# Design review: a minibinder against an Immunity protein 35 domain

The surface that the binder covered on this target, an Immunity protein 35 domain-containing protein from Actinomycetes, was assembled from short helices, loops and parts of several strands. It offered mostly small and aliphatic side chains, mixed with polar groups and exposed backbone.

Target sequence: MPQITYDEARDLVRAQLEPGWTPGTFCLDDRKIVENDTMFVFAVGAREHLVDGDISYAVAGSVPVVYKETGELALLPSVDVGTDPTVTQRPNPDPTLR

Starting binder, 65 residues: MKVEVQYDKKHKKYLVEVESDRGLDFDFFADEDGDVLNAEEPGKPRPVPEDLDRAVKYAILILRN

Predicted complex (target, then binder):
């Protein structure tokens, strides 16, 4: 069974989390590509924080992930993902920042 | 490892931003004592690694000065 692509996973996260988003304006911050062999990791939040720098809109502590084999979306603790030695980060050459 | 903190006076908590030695960026909130908050579940979070815990509390001490 073919694995989900990065673009498909990104669209899935946006589709699931943008409707009804609060606080502020939904933004998927894809300026960096974060993944390991089993999952893509995404950064979502309020544009007012991510772009404009207003800390009162900050959302932190959990991150959406999409498992490559199943296409399942889950929310994981950011500390667990951020301290996972298998997870890597690299610049995205063509971010949407939406 | 680099740790930066910003205090959110409105919500009385710290936004903690980490750049790991491997170049992976992540963030979370900490309470005013520097203990890590987990937005999803207060009863589920694992303890943070000791070096991260110390770095967070030290960054808060510096900011308060």
């Amino acid at each position: 069974m073919p694995q989900i692509t990065y673009d498909e996973a990104r669209d899935l996260v946006r589709a699931q989390l943008e409707p009804g988003w609060t606080p502020g304006t939904f933004c998927l911050d894809d300026r960096k590509i974060v993944e390991n062999d089993t999952m893509f990791v995404f950064a979502v939040g309020a544009r007012e924080h991510l772009v404009d720098g207003d800390i009162s809109y900050a959302v932190a502590g959990s991150v959406p992930v999409v498992y490559k084999e199943t296409g399942e979306l889950a929310l994981l603790p950011s500390v667990d993902v951020g301290t996972d030695p298998t997870v890597t980060q690299r610049p995205n050459p063509d971010p949407t920042l939406r | 490892m680099k740790v930066e903190v910003q205090y959110d006076k409105k919500h009385k908590k710290y936004l903690v931003e980490v750049e790991s030695d491997r170049g992976l960026d992540f963030d979370f909130f900490a309470d005013e004592d520097g203990d890590v908050l987990n937005a999803e579940e207060p009863g589920k979070p694992r303890p943070v690694p000791e070096d991260l815990d110390r770095a967070v509390k030290y960054a808060i001490l510096i900011l308060r000065n």

The binder's third strand ran across this surface, from the target's Lys32 and Gln89, past its Val79 helix, to its Ala58–Ala60 loop. The binder's first two strands reached target Ile55. All structures and outcomes here were computed, with no binding measurements behind them. Each round applied mutations to the working design, meaning the best binder up to that point. Mutated positions always belong to the binder, and target residues are identified as such.

## The third strand and its flanks

Round 1 combined Arg22→Gln with Phe28→Tyr. Arg22, in a loop, had hydrogen-bonded to the backbone of target Asp84 and Val87 and rested on target Pro85, while Phe28, in the third strand, lay against target Val79. The pair ranked lower and was dropped. Tyr28 kept the valine contact, but Gln22 only grazed the target. The shorter, neutral glutamine probably could not replace arginine's backbone bonds, although the tyrosine may also have cost something.

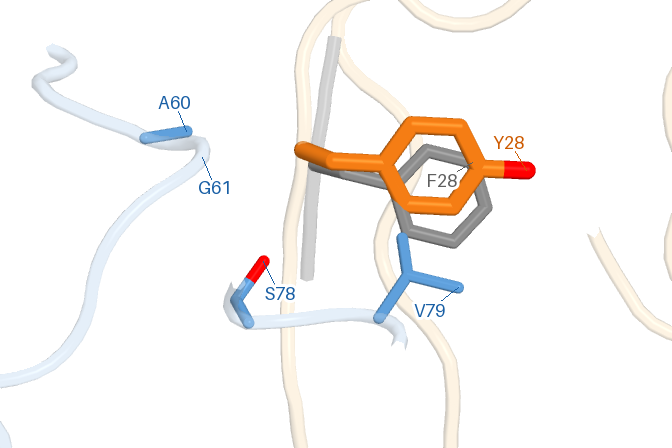
Phe28→Tyr beside target Ala60, Gly61, Ser78 and Val79, with the old side chain in gray, the new one in orange and target residues in blue. In every panel, a dashed line is a polar contact in that particular model; only those that persist from model to model count as bonds in the text.

Round 2 introduced Leu15→Tyr in the second strand and Gly23→Ile in the third. Leu15 had touched target Ile55 and Ala58, and the Gly23 backbone had bonded to target Gln89. This variant was predicted to bind worse. Tyr15 gained a hydrogen bond to target His49, but Ile23 lost the glycine's bond and neighboring Arg22 let go of target Asp84 and Pro85. A branched side chain may have distorted the entrance to the strand.

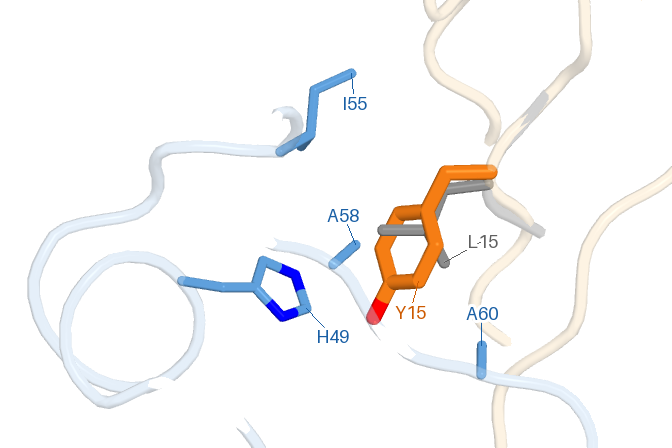
Leu15→Tyr with target His49, Ile55, Ala58 and Ala60.

Round 3 made Phe29→Tyr and Arg46→Tyr. Phe29, in the third strand, had covered target Ala58, Val59 and Ala60, whereas the loop residue Arg46 only brushed target Asp80. The result ranked higher and became the working design. Tyr29 stayed against target Ala60 and hydrogen-bonded to the backbone of target Ala58. Tyr46 settled onto target Pro77, Val79 and Asp80, with a hydrogen bond to the last. Each tyrosine combined ring packing with a polar contact, so either could have supplied the gain. Elsewhere, binder Glu17 gained a bond to target His49, and the Gly23 backbone switched from target Gln89 to Lys32.

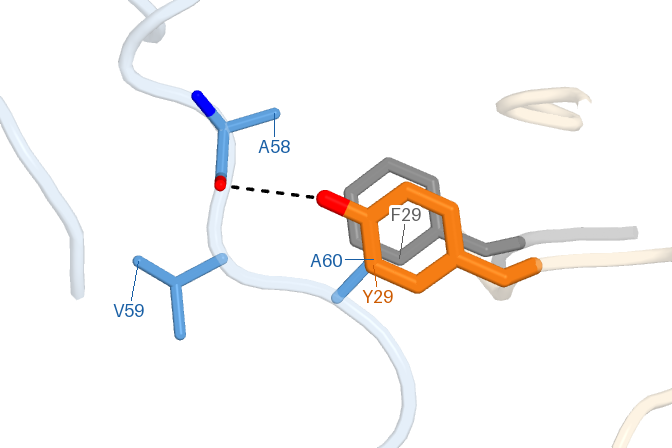
Phe29→Tyr against target Ala58, Val59 and Ala60.

Round 4 paired Ser20→Asn with Asp27→Ala. Ser20, in the second strand, had no lasting contact. Asp27, in the third, touched target Ala60 and used its backbone to bond with target Gly61 and Ser78. The ranking was essentially unchanged, and neither mutation was kept. Asn20 hydrogen-bonded to the backbone of target Gly82, while Ala27 lost the packing but retained both bonds, which needed no side chain. The changes may have been small or may have canceled.

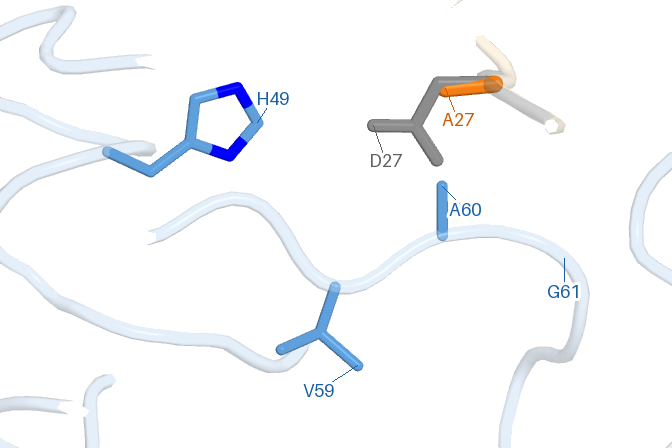
Asp27→Ala near target His49, Val59, Ala60 and Gly61.

Round 5 tried Leu15→Glu and Asp27→Glu, replacing side chains that had met target Ile55 and Ala58, and target Ala60, respectively. Binding was predicted to be weaker. Glu27 reproduced the aspartate's contacts, but Glu15 no longer reached the isoleucine. Placing a charge on that nonpolar patch was a plausible cause, though it was not tested separately.

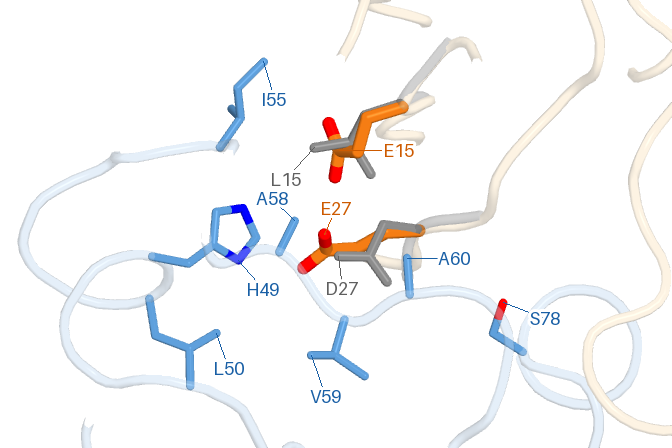
Asp27→Glu and Leu15→Glu among target His49, Leu50, Ile55, Ala58, Val59, Ala60 and Ser78.

Round 6 brought together Ser20→Asn, Leu24→Val and Asp25→Glu. Ser20 had no steady partner, Leu24 lay on target Gly82, Val87 and Gln89, and Asp25 formed a salt bridge with target Lys32. The variant was predicted to bind better, and all three mutations were carried forward. Asn20 again bonded to the backbone of target Gly82, Val24 lay along target Val87, Thr88 and Gln89, and Glu25 preserved the salt bridge. Valine's preference for strands and glutamate's longer reach may have helped, but no single mutation could be credited.

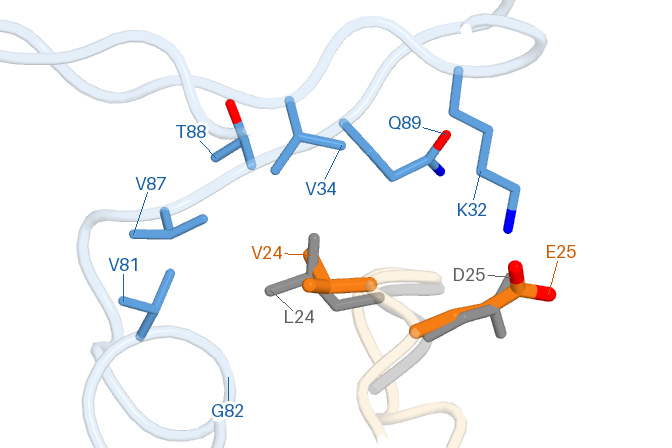
Leu24→Val and Asp25→Glu with target Lys32, Val34, Val81, Gly82, Val87, Thr88 and Gln89.

## The rim near target Ile55 and Pro77

Round 7 combined Lys10→Thr with Leu15→Tyr. Lys10, in a loop, had skimmed target Pro23 and Ser56, and Leu15 sat on target Ile55 and Ala58. The variant ranked about level and was not adopted. Thr10 made no steady contact. Tyr15 kept the leucine's partners, added target Ala60 and hydrogen-bonded to target His49, but binder Glu17 lost its bond to that histidine and Asp27 its bond to target Gly61. The larger ring seemed to trade old interactions for new ones.

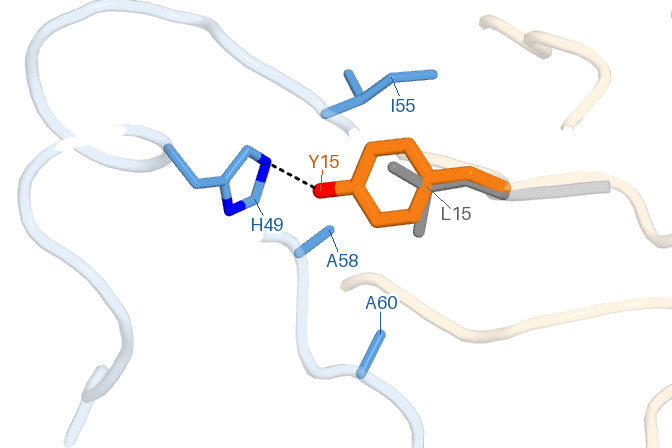
Leu15→Tyr beside target His49, Ile55, Ala58 and Ala60.

Round 8 made Gln6→Arg, where the first strand touched target Ile55, and Asp35→Asn, at a loop position without stable contact. Predicted binding hardly moved, so the working design stood. Arg6 still leaned on the isoleucine and Asn35 remained unengaged, suggesting that the charge changes found no partner.

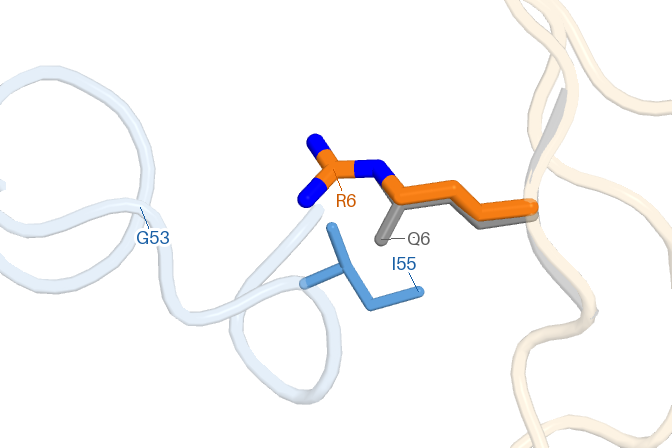
Gln6→Arg near target Gly53 and Ile55.

Round 9 introduced Ala39→Pro in a loop and Tyr58→Glu in the binder's helix. Neither original residue had steadily touched the target. The pair was predicted to bind more tightly and entered the working design. Pro39 fitted against target Gly61 and Pro77, while Glu58 made no contact. The proline ring may have filled space and stiffened its loop, although an indirect contribution from Glu58 remained possible.

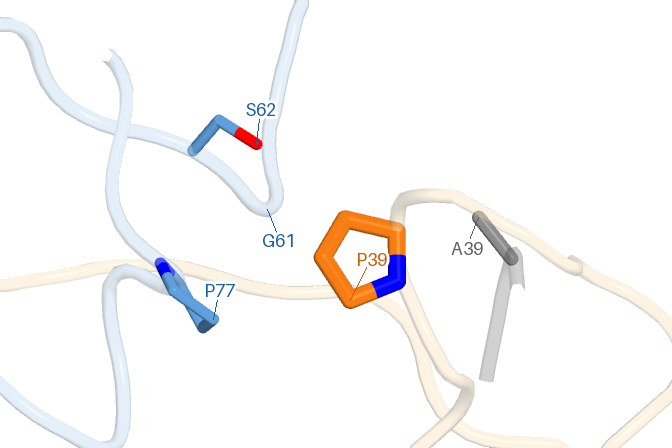
Ala39→Pro with target Gly61, Ser62 and Pro77.

## The center around target Gly61, and the binder's helix

Round 10 tested Gly23→Arg, Asp27→Ala and Pro39→Gly. Gly23 had bonded through its backbone to target Lys32, Asp27 had engaged target Ala60, Gly61 and Ser78, and Pro39 had touched target Gly61 and Pro77. The combination ranked lower. Arg23 kept the backbone bond and reached target Gln89, but Arg22 lost its own backbone bond to that glutamine. Packing also disappeared at positions 27 and 39. These losses, perhaps with a looser glycine loop, likely outweighed the new contact.

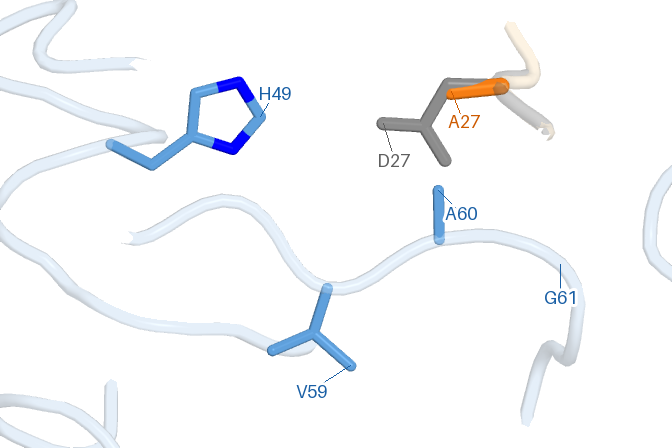
Asp27→Ala beside target His49, Val59, Ala60 and Gly61.

Round 11 applied Gly23→Ser, Phe28→Tyr and Pro39→Glu. On the target, the glycine had met Lys32, the phenylalanine Val79, and the proline Gly61 and Pro77. This design was predicted to bind far worse. Ser23 and Tyr28 retained the earlier contacts, and the serine also touched target Gln89, but Glu39 found no partner. Backbone bonds from Arg22 to target Gln89 and from Asp27 to target Gly61 were lost. Like round 10, this suggested that Gly23, Pro39 or both mattered, and a hydroxyl at position 28 may have added to the penalty.

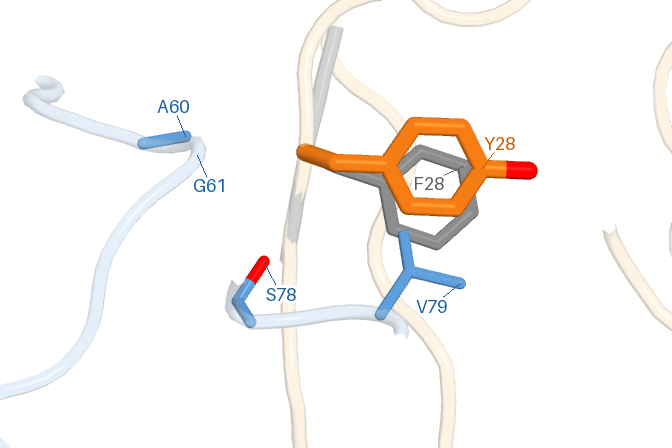
Phe28→Tyr among target Ala60, Gly61, Ser78 and Val79.

Round 12 paired Asp27→Ala, at the contact with target Ala60, with Leu63→Ala, at a helix position outside the interface. The variant ranked about the same and was set aside. Ala27 gave up the packing but held its backbone bonds to target Gly61 and Ser78. Together with round 4, this implied that the aspartate side chain contributed little.

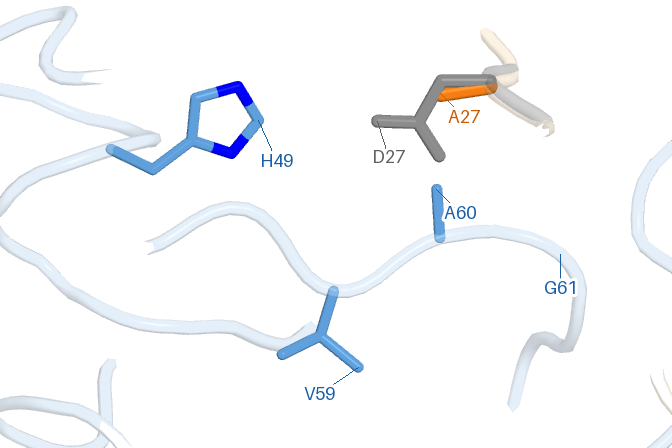
Asp27→Ala with target His49, Val59, Ala60 and Gly61.

Round 13 joined Asp27→Ala to Ile60→Val. Asp27 had its usual partners, and Ile60, in the binder's helix, had none on the target. Predicted binding was weaker. Ala27 behaved as before and Val60 remained out of contact, so the interface did not explain the difference. The smaller residue may have supported the binder's fold less well.

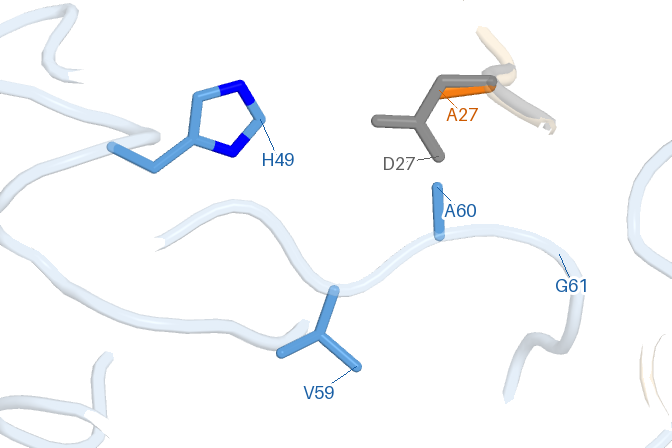
Asp27→Ala and target residues His49, Val59, Ala60 and Gly61.

Round 14 combined Asp27→Ala, beside target Ala60, with Leu61→Ser, at another helix position lacking target contact. It ranked below the working design. Ala27 kept its backbone bonds and Ser61 stayed unengaged, but binder Tyr46 slipped off target Val79 while Phe26 picked up target Thr83. Exchanging leucine for a small polar residue could have shifted the scaffold beneath these rings.

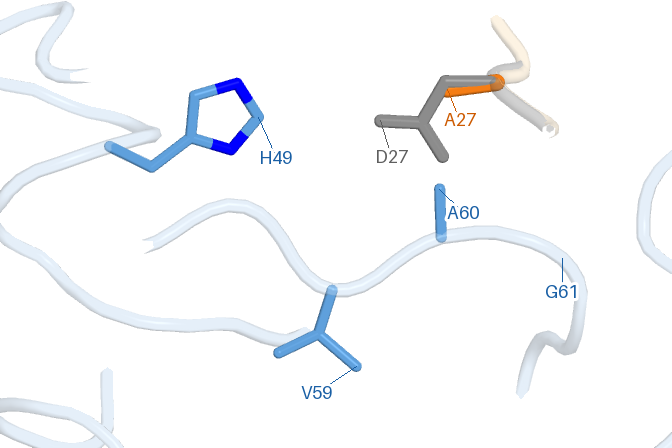
Asp27→Ala shown near target His49, Val59, Ala60 and Gly61.

## The two ends of the third strand and nearby positions

Round 15 made Tyr7→Leu, Glu19→Lys and Arg22→Pro. The strand residues Tyr7 and Glu19 had only glanced off target Ile55 and Lys32, respectively. Arg22 had bonded to target Asp84, Val87 and Gln89 and rested on target Pro85. The variant ranked far lower. Leu7 remained marginal, Lys19 and Pro22 made no steady contact, and binder Glu17 and Asn20 lost their hydrogen bonds to the target. Proline lacks both arginine's side-chain donors and a backbone NH, so losing that anchor was a likely contributor, consistent with round 1.

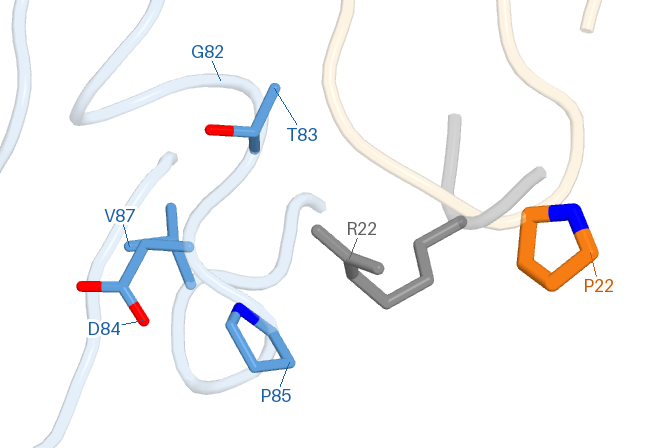
Arg22→Pro beside target Gly82, Thr83, Asp84, Pro85 and Val87.

Round 16 introduced Val24→Leu, Glu25→Phe and Tyr29→Phe. On the target, the valine had covered Val87 through Gln89, the glutamate had paired with Lys32, and the tyrosine had bonded to the Ala58 backbone. The result was predicted to bind far more weakly. Leu24 touched target Val34 and Gln89, Phe25 had no lasting contact, and Phe29 lay on target Ala58 and Ala60 without a hydrogen bond. Removing the salt bridge and the hydroxyl together probably accounted for much of the drop.

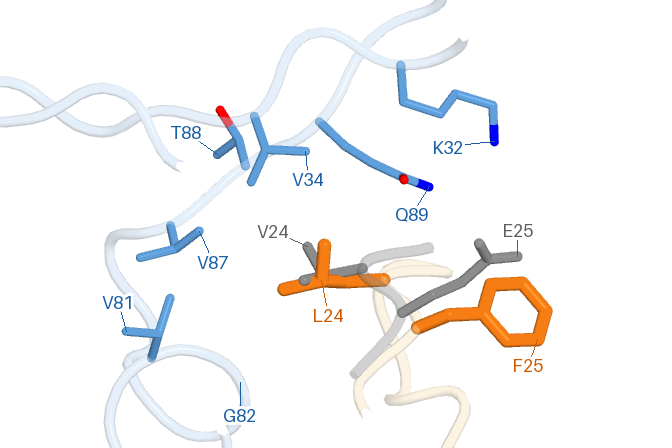
Val24→Leu and Glu25→Phe with target Lys32, Val34, Val81, Gly82, Val87, Thr88 and Gln89.

Round 17 tried Glu25→Asp, Asp27→Asn and Tyr29→Arg, replacing side chains that had engaged target Lys32, Ala60 and Ala58, respectively. The ranking held roughly steady, and the working design was retained. Asp25 kept the salt bridge, Asn27 matched the aspartate's contacts, and Arg29 bonded to the backbone of target Ala58, though without the ring's packing on target Ala60. Preserving the polar interactions seemed to matter more than which residues supplied them.

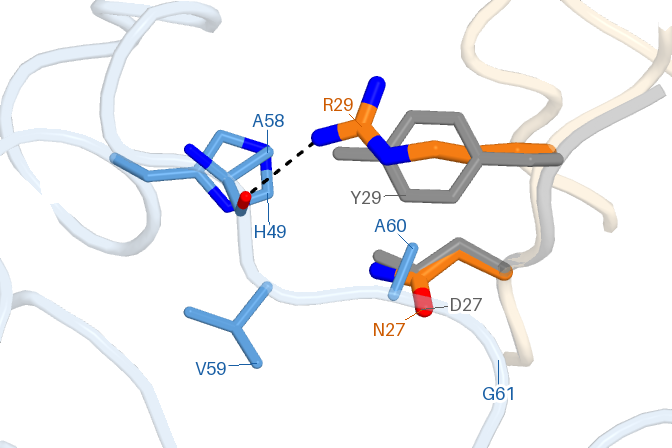
Asp27→Asn and Tyr29→Arg near target His49, Ala58, Val59, Ala60 and Gly61.

Round 18 paired Tyr7→Phe with Asp27→Ala. Tyr7 had lightly touched target Ile55, and Asp27 had rested on target Ala60. The variant was predicted to bind worse and was dropped. Phe7 still grazed the isoleucine, and Ala27 kept its backbone bonds. Since similar changes at position 27 had been tolerated, the contacts left this result unexplained.

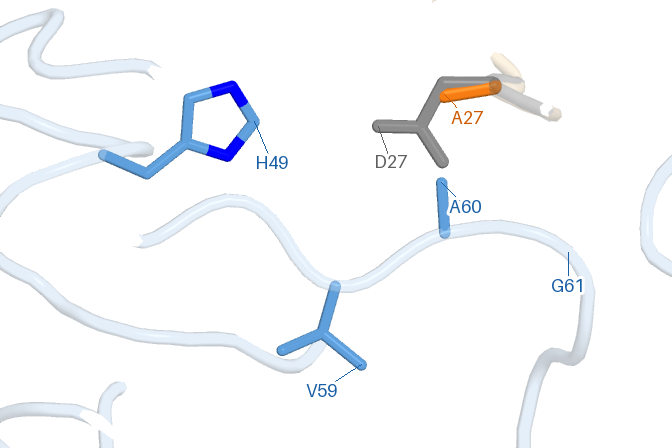
Asp27→Ala alongside target His49, Val59, Ala60 and Gly61.

## The whole interface

The best design was the one formed in round 9, carrying Ser20→Asn, Leu24→Val, Asp25→Glu, Phe29→Tyr, Ala39→Pro, Arg46→Tyr and Tyr58→Glu. It ranked far higher than the starting binder, and its interface was predicted with confidence.

Final sequence: MKVEVQYDKKHKKYLVEVENDRGVEFDFYADEDGDVLNPEEPGKPYPVPEDLDRAVKEAILILRN

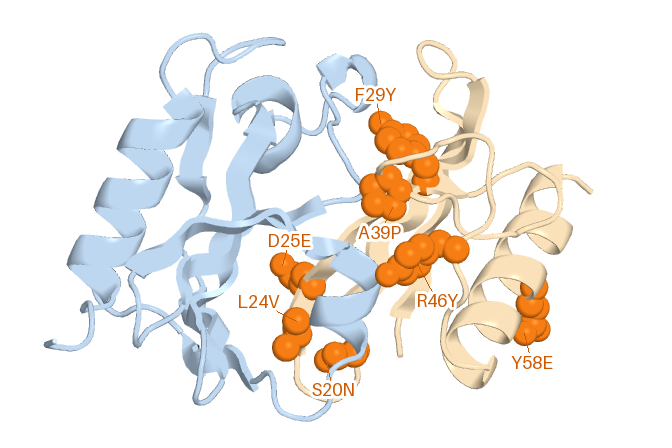
The final complex, with the target in pale blue, the binder in pale orange and side chains that differ from the start as orange spheres.

The predictions favored a binder strand held by backbone bonds to target Gly61 and Ser78, with polar anchors at both ends. At one end, they favored Arg22 and Asn20 against exposed target backbone, glycine at 23, a compact valine at 24, and either acidic residue at 25 facing target Lys32. At the other, they favored a hydrogen-bond donor at 29, tyrosine or arginine, for the backbone of target Ala58. Around these anchors, the preferred design placed Phe26, Phe28 and Tyr46 about target Val79, Pro39 against target Gly61 and Pro77, and Leu15 on target Ile55 and Ala58. Position 27 appeared to work mainly through its backbone, although no variant that changed it ranked higher.

The predictions disfavored designs that replaced Arg22, Gly23 or Pro39, removed the polar groups at 25 and 29, or placed glutamate at 15 or tyrosine at 28. Variants that trimmed binder Tyr7, Ile60 or Leu61 also ranked lower, although those residues made little or no target contact. Because every round changed several residues, these preferences were inferred from combinations and were best supported where related rounds agreed.